Engineer: The target is a BON domain-containing protein from an Anaerolineae bacterium: MIRVTAVNEANAEVVWRAHDLMSDEQGLRTTTADIEIVGGDQSLTLLGRVRTEVLYELADQLARKAAGGWSVENRLIDDAQLAMRISNKVGADPRTANADLRVDVFLGVVRLIGAVQDRQQREAALELAASVPGVARVEDHTAMAR

The starting minibinder is: MISLIEVSIEIETDFDGEEFPVLMARIIFQVSPGISFTVYVAFAIPSDDEEDIEATREALDAEIEKKIEEFANQ

Backbone model:
């Protein structure tokens, strides 16, 4: 999904050109990207989520093509970066560091998979995952360890 | 320090007509003992032509190496 916001007379041509370029791109689909193009003063900002770094770079290239000499700030978050950031946070926190967890992310939807030692560890892991900027929601796929 | 645990590659056919299969890699990195995360890389194969399949596999292999360089030993 490609959305536009903060459109005005001064930026409309550039913002809609970026929108059209991204909407015509086969790799940027509702199942691979959720992008918001924010118009600014001689600038574009990309917000939202993509599945992969390749899609992050593709959206960046298309925005810069549309922008000409305007600045482009790419604030898209790819699922791999989210997964790494969440796992780092879980691994560093003494409440959760000894859990057996794998982090899997799909367009900001986090799945925590594995084993936790008790309910308190489960709740801490879910809280930590939800606290990372860019997370849409967290799904609990954990079980209690024996 | 993040280290590589696993790479697995799969061809996924998800339609009745056998068109546009996906070549996908699932890469698992370990952050610390017991804590890991998954990275996916996927490319749609543009046809069932052997040249297109091979080119797609080469692109996937290159992207896998890029992800390993990006995340491992960080």

Analyst: Every structure and outcome here is a model's prediction, not a laboratory measurement.

Engineer: The first step gives the binder glutamine in place of Thr38, arginine in place of Lys66 and aspartate in place of Glu70. How does it fare?

Analyst: About equally in the prediction, so the start remains the incumbent. Gln38 keeps its hydrogen bonds to target Arg102 and Val103 and adds one to Asp104. Arg66 loses the salt bridge to target Glu57, and the shorter Asp70 loses the hydrogen bond to target Gln81. These changes may cancel.

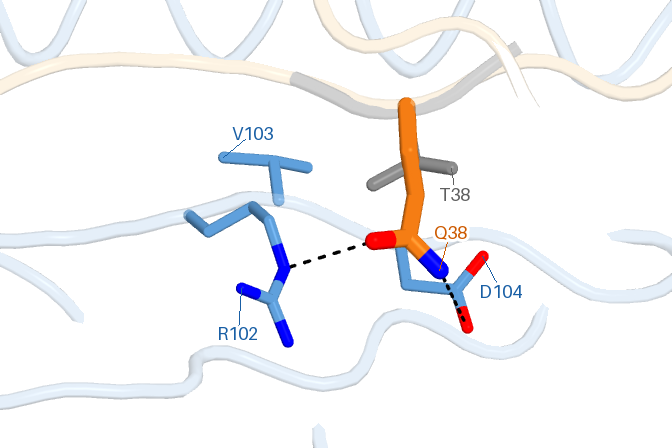
Glutamine in place of Thr38 by target Arg102, Val103 and Asp104, with the old side chain gray, the new one orange and target residues blue. Dashes in these pictures mark polar contacts in a single prediction; the description keeps to bonds found in a majority of the models.

Engineer: With glutamine in place of Arg26, do we lose affinity?

Analyst: No, predicted affinity holds, and the incumbent stays. On the binder's second strand, Arg26 has no steady target contact, and Gln26 only grazes target Arg102.

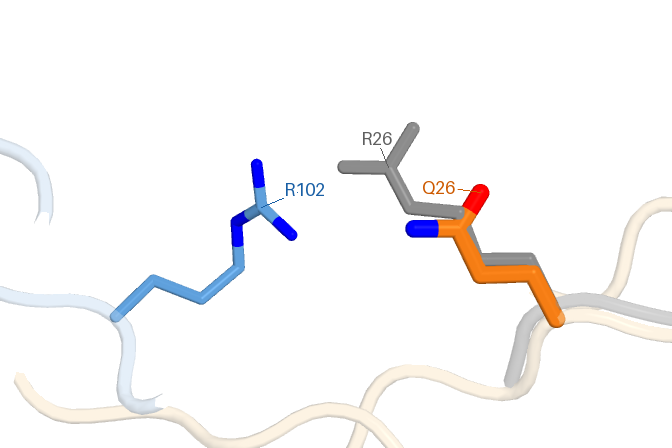
Glutamine in place of Arg26, near target Arg102.

Engineer: What do glycine in place of Arg26, methionine in place of Phe37 and tyrosine in place of Lys67 do to the complex?

Analyst: They are predicted to weaken it and are dropped. On the binder's third strand, Phe37 packs against target Ala83, Met84, Ser87 and Val103, whereas methionine holds only Ala83 and Met84. Tyr67 trades a salt bridge with target Glu53 for a hydrogen bond to its backbone. Either could cost, as could flexible glycine within a strand.

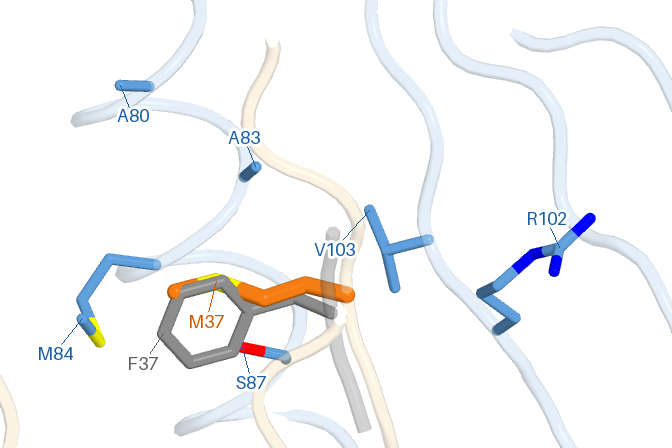
Methionine in place of Phe37, among target Ala83, Met84, Ser87 and Val103.

Engineer: How does threonine in place of Ser36 compare with the incumbent?

Analyst: It is modelled as about equal and isn't kept. Either residue pairs with target Leu101 and Val103 through backbone hydrogen bonds, which need no particular side chain.

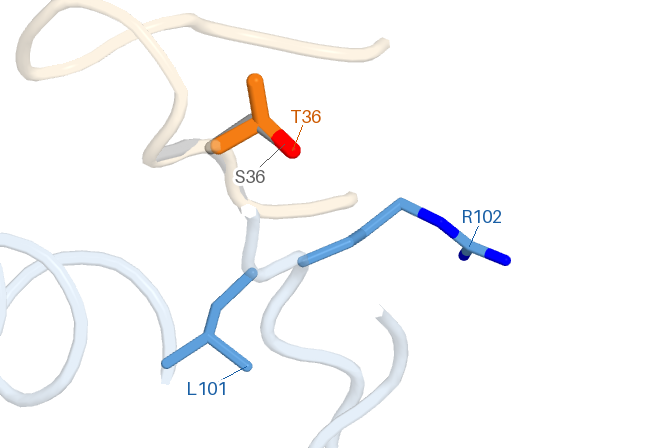
Threonine in place of Ser36, beside target Leu101 and Arg102.

Engineer: Does affinity fall with leucine in place of Ile2, asparagine in place of Thr38 and leucine in place of Ile45?

Analyst: No, computed affinity is similar, so nothing carries forward. Both leucines have little or no target contact. Asn38 adds a hydrogen bond to target Asp104, but binder Glu70 loses its bond to target Gln81, perhaps offsetting that.

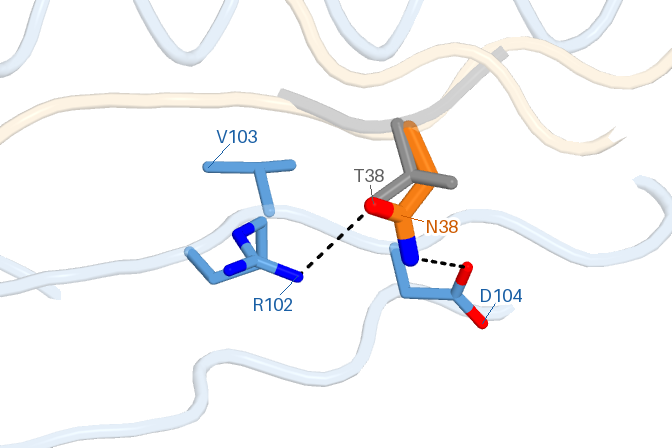
Asparagine in place of Thr38, by target Arg102, Val103 and Asp104.

Engineer: What about the complex's strength with lysine in place of Ile2, valine in place of Ile35 and arginine in place of Glu70?

Analyst: It falls in the prediction, so the incumbent stays. Lys2 gains a hydrogen bond to target Asn88, and Arg70 turns a like-charge encounter with target Glu53 into a salt bridge, though it gives up Gln81. The smaller Val35 still meets target Ser87, Val90 and Gly91 but misses Ala99. That lost packing may outweigh the polar gains.

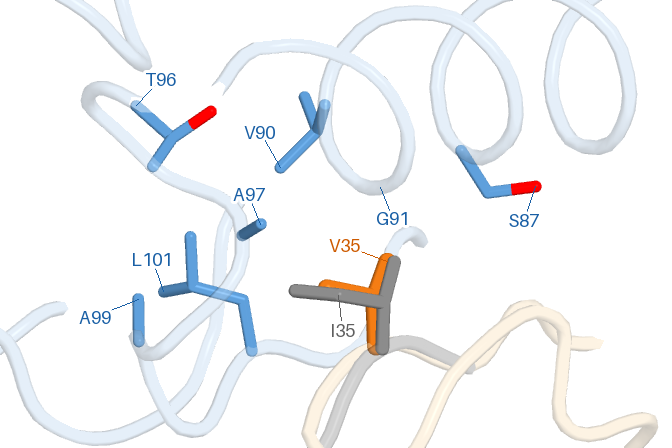
Valine in place of Ile35, among target Ser87, Val90, Gly91 and Ala99.

Engineer: How does the binder fare with arginine in place of Thr38, histidine in place of Tyr40 and valine in place of Glu70?

Analyst: Worse, by prediction, and all are discarded. Arg38 forms a salt bridge with target Asp104 but brings positive charge close to target Arg102. His40 leaves Asp104 for target Arg51, and Val70 has no steady partner. Repulsion from Arg102 is one plausible cost.

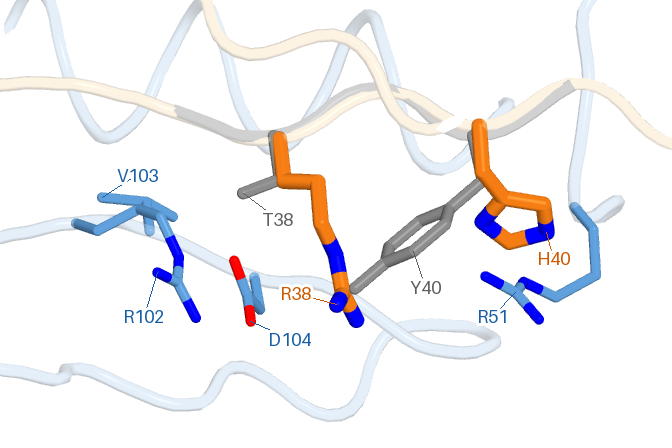
Arginine in place of Thr38 and histidine in place of Tyr40, with target Arg51, Arg102 and Asp104.

Engineer: Do we lose affinity with serine in place of Val31 and tryptophan in place of both Phe37 and Thr38?

Analyst: Yes, predicted affinity drops sharply, and the incumbent stands. Ser31 only brushes target Ser87 and Asn88, where valine packs. Trp37 loses target Val103, and Trp38 loses the hydrogen bond to target Arg102. Neighboring binder residues shed contacts too, suggesting that the bulky rings disturb the fit.

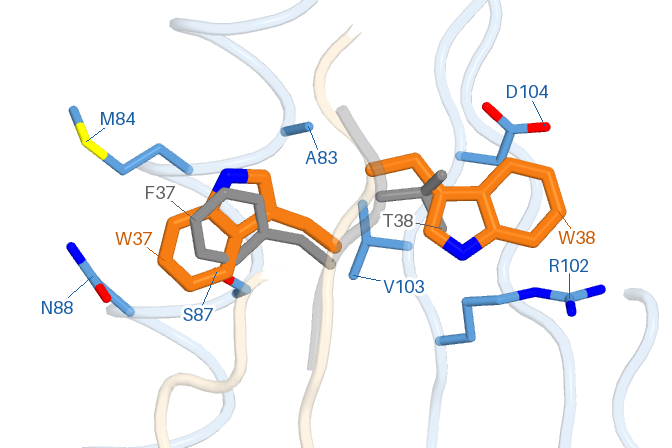
Tryptophan in place of Phe37 and Thr38, with target Met84, Ser87, Arg102 and Val103.

Engineer: What does histidine in place of Tyr40 do alone?

Analyst: Nothing notable to predicted strength, so it isn't adopted. Tyrosine packs against and hydrogen-bonds to target Asp104, while histidine only skims it, Arg51 and Thr52. That bond seems dispensable, which points the earlier loss involving His40 toward the accompanying mutations.

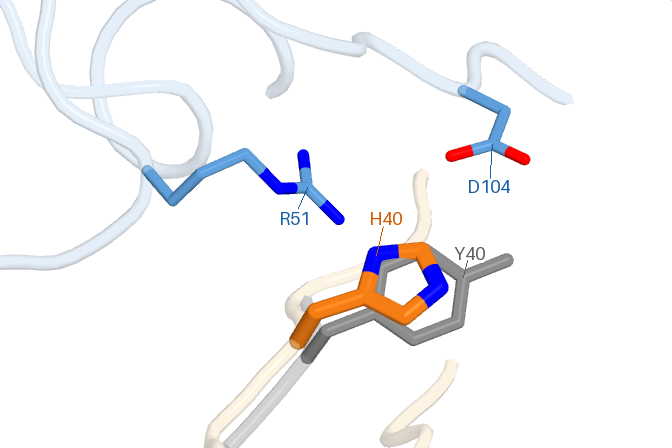
Histidine in place of Tyr40, near target Arg51 and Asp104.

Engineer: How do glutamate in place of both Ile2 and Lys66, and tyrosine in place of Phe71, compare?

Analyst: They are modelled as worse and are dropped. Neither glutamate holds a target contact, and reversing the charge of Lys66 removes its salt bridge to target Glu57. Nearby on the binder's helix, Tyr71 keeps target Ala80 and Met84 but loses Gln81. Weaker helix contacts may be responsible.

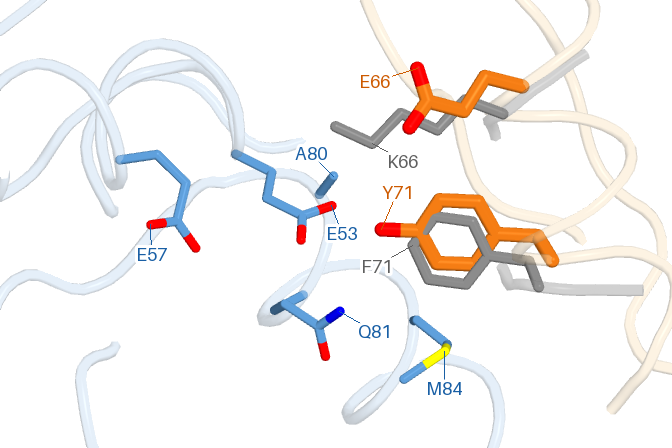
Tyrosine in place of Phe71 and glutamate in place of Lys66, with target Glu57, Ala80, Gln81 and Met84.

Engineer: Is affinity lost with valine in place of Phe37, aspartate in place of Glu70 and histidine in place of Phe71?

Analyst: Yes, computed affinity falls, leaving the incumbent unchanged. Val37 doesn't reach target Val103, Asp70 has no steady contact, and His71 retains only target Met84. Binder Val39 also leaves target Ala80. Smaller or more polar side chains probably cover this largely nonpolar patch less well.

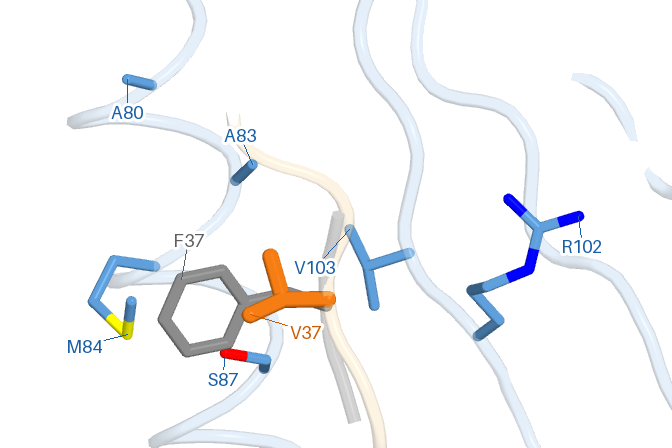
Valine in place of Phe37, among target Ala80, Ala83, Met84, Ser87 and Val103.

Engineer: What does aspartate in place of Phe15 do to the complex?

Analyst: It is predicted to strengthen it, and this becomes the incumbent. Phe15, in a binder loop, has no steady target contact. Asp15 hydrogen-bonds to the backbone of target Met1 and Thr30 and pairs backbone to backbone with Arg29. Binder Glu12 and Thr13 gain bonds along target Thr30 to Thr32. A small carboxylate can accept backbone hydrogen bonds as a phenyl ring cannot, and it appears to anchor a second patch.

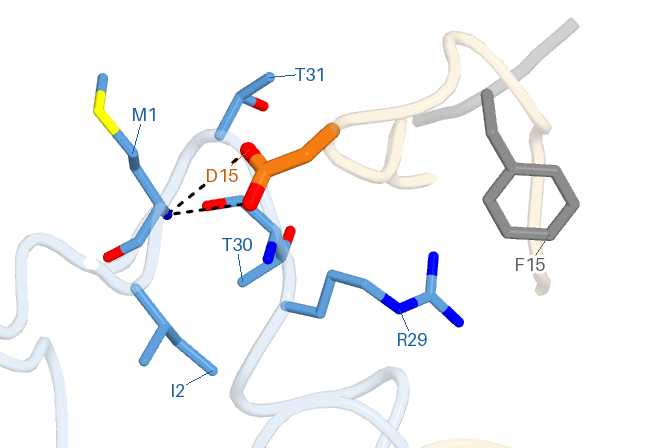
Aspartate in place of Phe15 by target Met1, Arg29 and Thr30, with the old binder laid onto the new pose.

Engineer: How does that design fare with methionine in place of Glu12, threonine in place of Ser36 and asparagine in place of Thr38?

Analyst: Worse in the prediction, so none is kept. Met12 touches target Thr32 without glutamate's hydrogen bond, and binder Thr13 loses its bonds to target Thr30 and Thr31. Thr36 keeps its backbone pairing, while Asn38 switches its side-chain bond from target Arg102 to Asp104. Both appear in earlier neutral steps, so suspicion falls on Met12, though it isn't isolated.

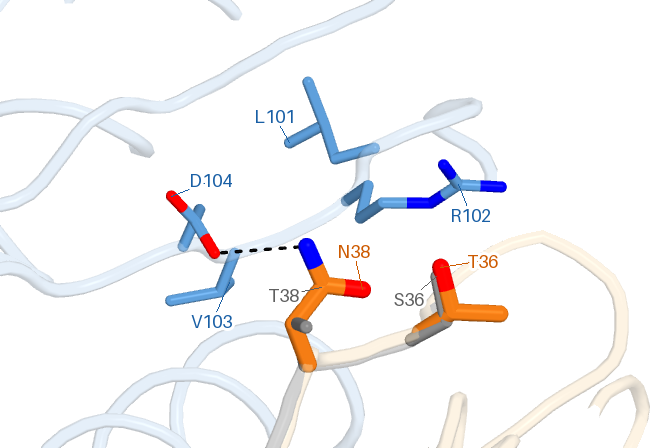
Asparagine in place of Thr38 and threonine in place of Ser36, along target Leu101 to Asp104.

Engineer: Does glutamate in place of Thr13 cost affinity?

Analyst: No, predicted affinity is maintained, and the incumbent stays. Both residues bond to target Thr30 and Thr31 through the binder's backbone, which the mutation preserves.

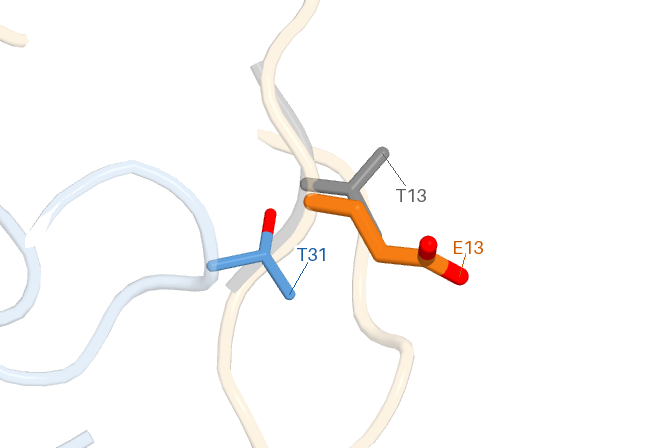
Glutamate in place of Thr13, beside target Thr31.

Engineer: What do isoleucine in place of Thr13, asparagine in place of Thr38 and valine in place of Ala44 do to the complex?

Analyst: They strengthen it in the model, and all join the incumbent. Ile13 keeps the same backbone bonds. Asn38 packs against target Arg102 and Asp104, bonding to the latter instead of the former, and Val44 newly brushes target Gln26 and Gly27. Isoleucine and valine suit strands and may steady the binder, but no single mutation can take the credit.

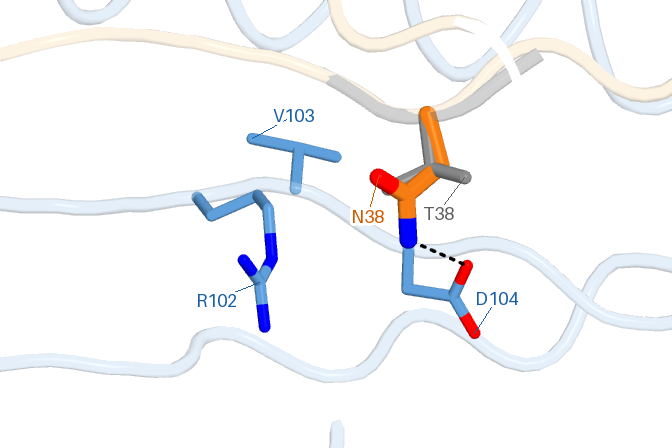
Asparagine in place of Thr38, against target Arg102, Val103 and Asp104.

Engineer: How does proline in place of Ala42 compare?

Analyst: It is predicted to fare worse and is dropped. Proline packs against target Thr52, which alanine only grazes, but binder Asp15 loses its bond to target Thr30. Proline's constrained backbone and missing amide hydrogen may distort the binder's third strand.

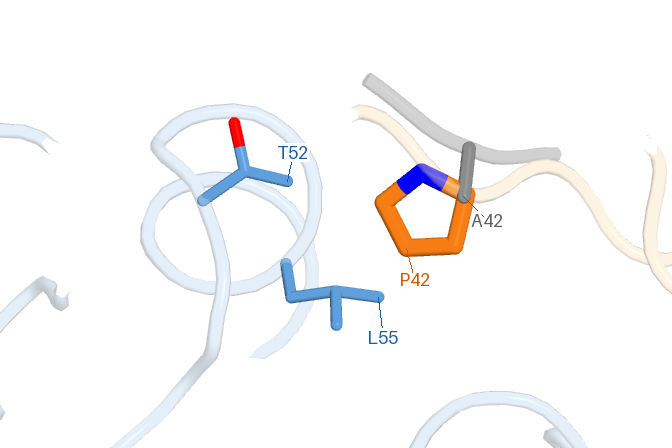
Proline in place of Ala42, near target Thr52 and Leu55.

Engineer: On this incumbent, does threonine in place of Ser36 lose affinity?

Analyst: No, computed affinity is again about the same, and serine stays. The backbone bonds to target Leu101 and Val103 persist.

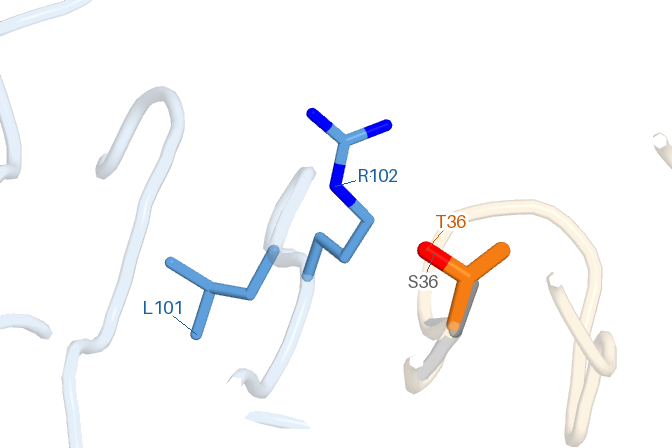
Threonine in place of Ser36, next to target Leu101 and Arg102.

Engineer: What does tyrosine in place of Phe43 do to the complex?

Analyst: Nothing notable in the prediction, so phenylalanine stays. Either ring rests against target Val54, and the added hydroxyl finds no target partner.

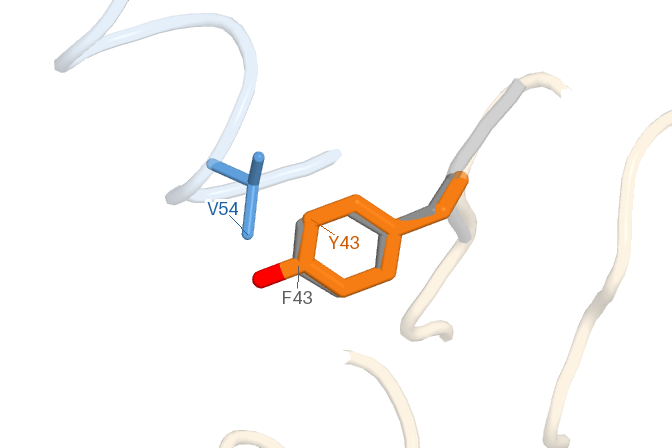
Tyrosine in place of Phe43, beside target Val54.

Engineer: Which design is best overall?

Analyst: The one carrying Ile13, Asp15, Asn38 and Val44. It is predicted to bind better than the start, with a confidently modelled interface: MISLIEVSIEIEIDDDGEEFPVLMARIIFQVSPGISFNVYVAFVIPSDDEEDIEATREALDAEIEKKIEEFANQ

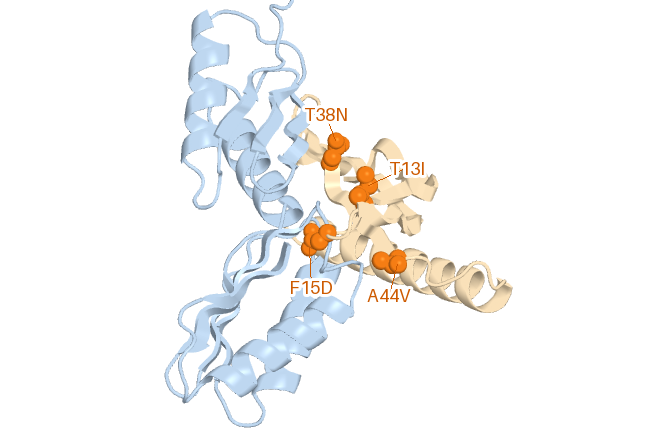
The final complex, with the target pale blue, the binder pale orange and side chains that differ from the start as orange spheres.

Engineer: What does this target want from a binder?

Analyst: The predictions favor backbone pairing at two sites: binder positions 34, 36 and 38 along target Leu101 to Val103, and positions 13 and 15 along target Arg29 to Thr31. Aspartate at binder position 15 is the only mutation that gives a gain alone, and Glu12 beside target Thr32 looks worth keeping. Positions 13 and 36 tolerate the side chains tried, while 38 suits a modest, neutral polar residue between target Arg102 and Asp104.

They also favor nonpolar packing from binder Val31, Ile35, Phe37 and Phe71 against the target helix spanning Ala80 to Gly91, and keeping Lys67 opposite target Glu53, although these are only ever changed in combination. They disfavor proline at binder position 42 and, less certainly, arginine or tryptophan at 38. New contacts alone are no guarantee, since several designs gain some and still have weaker predicted binding.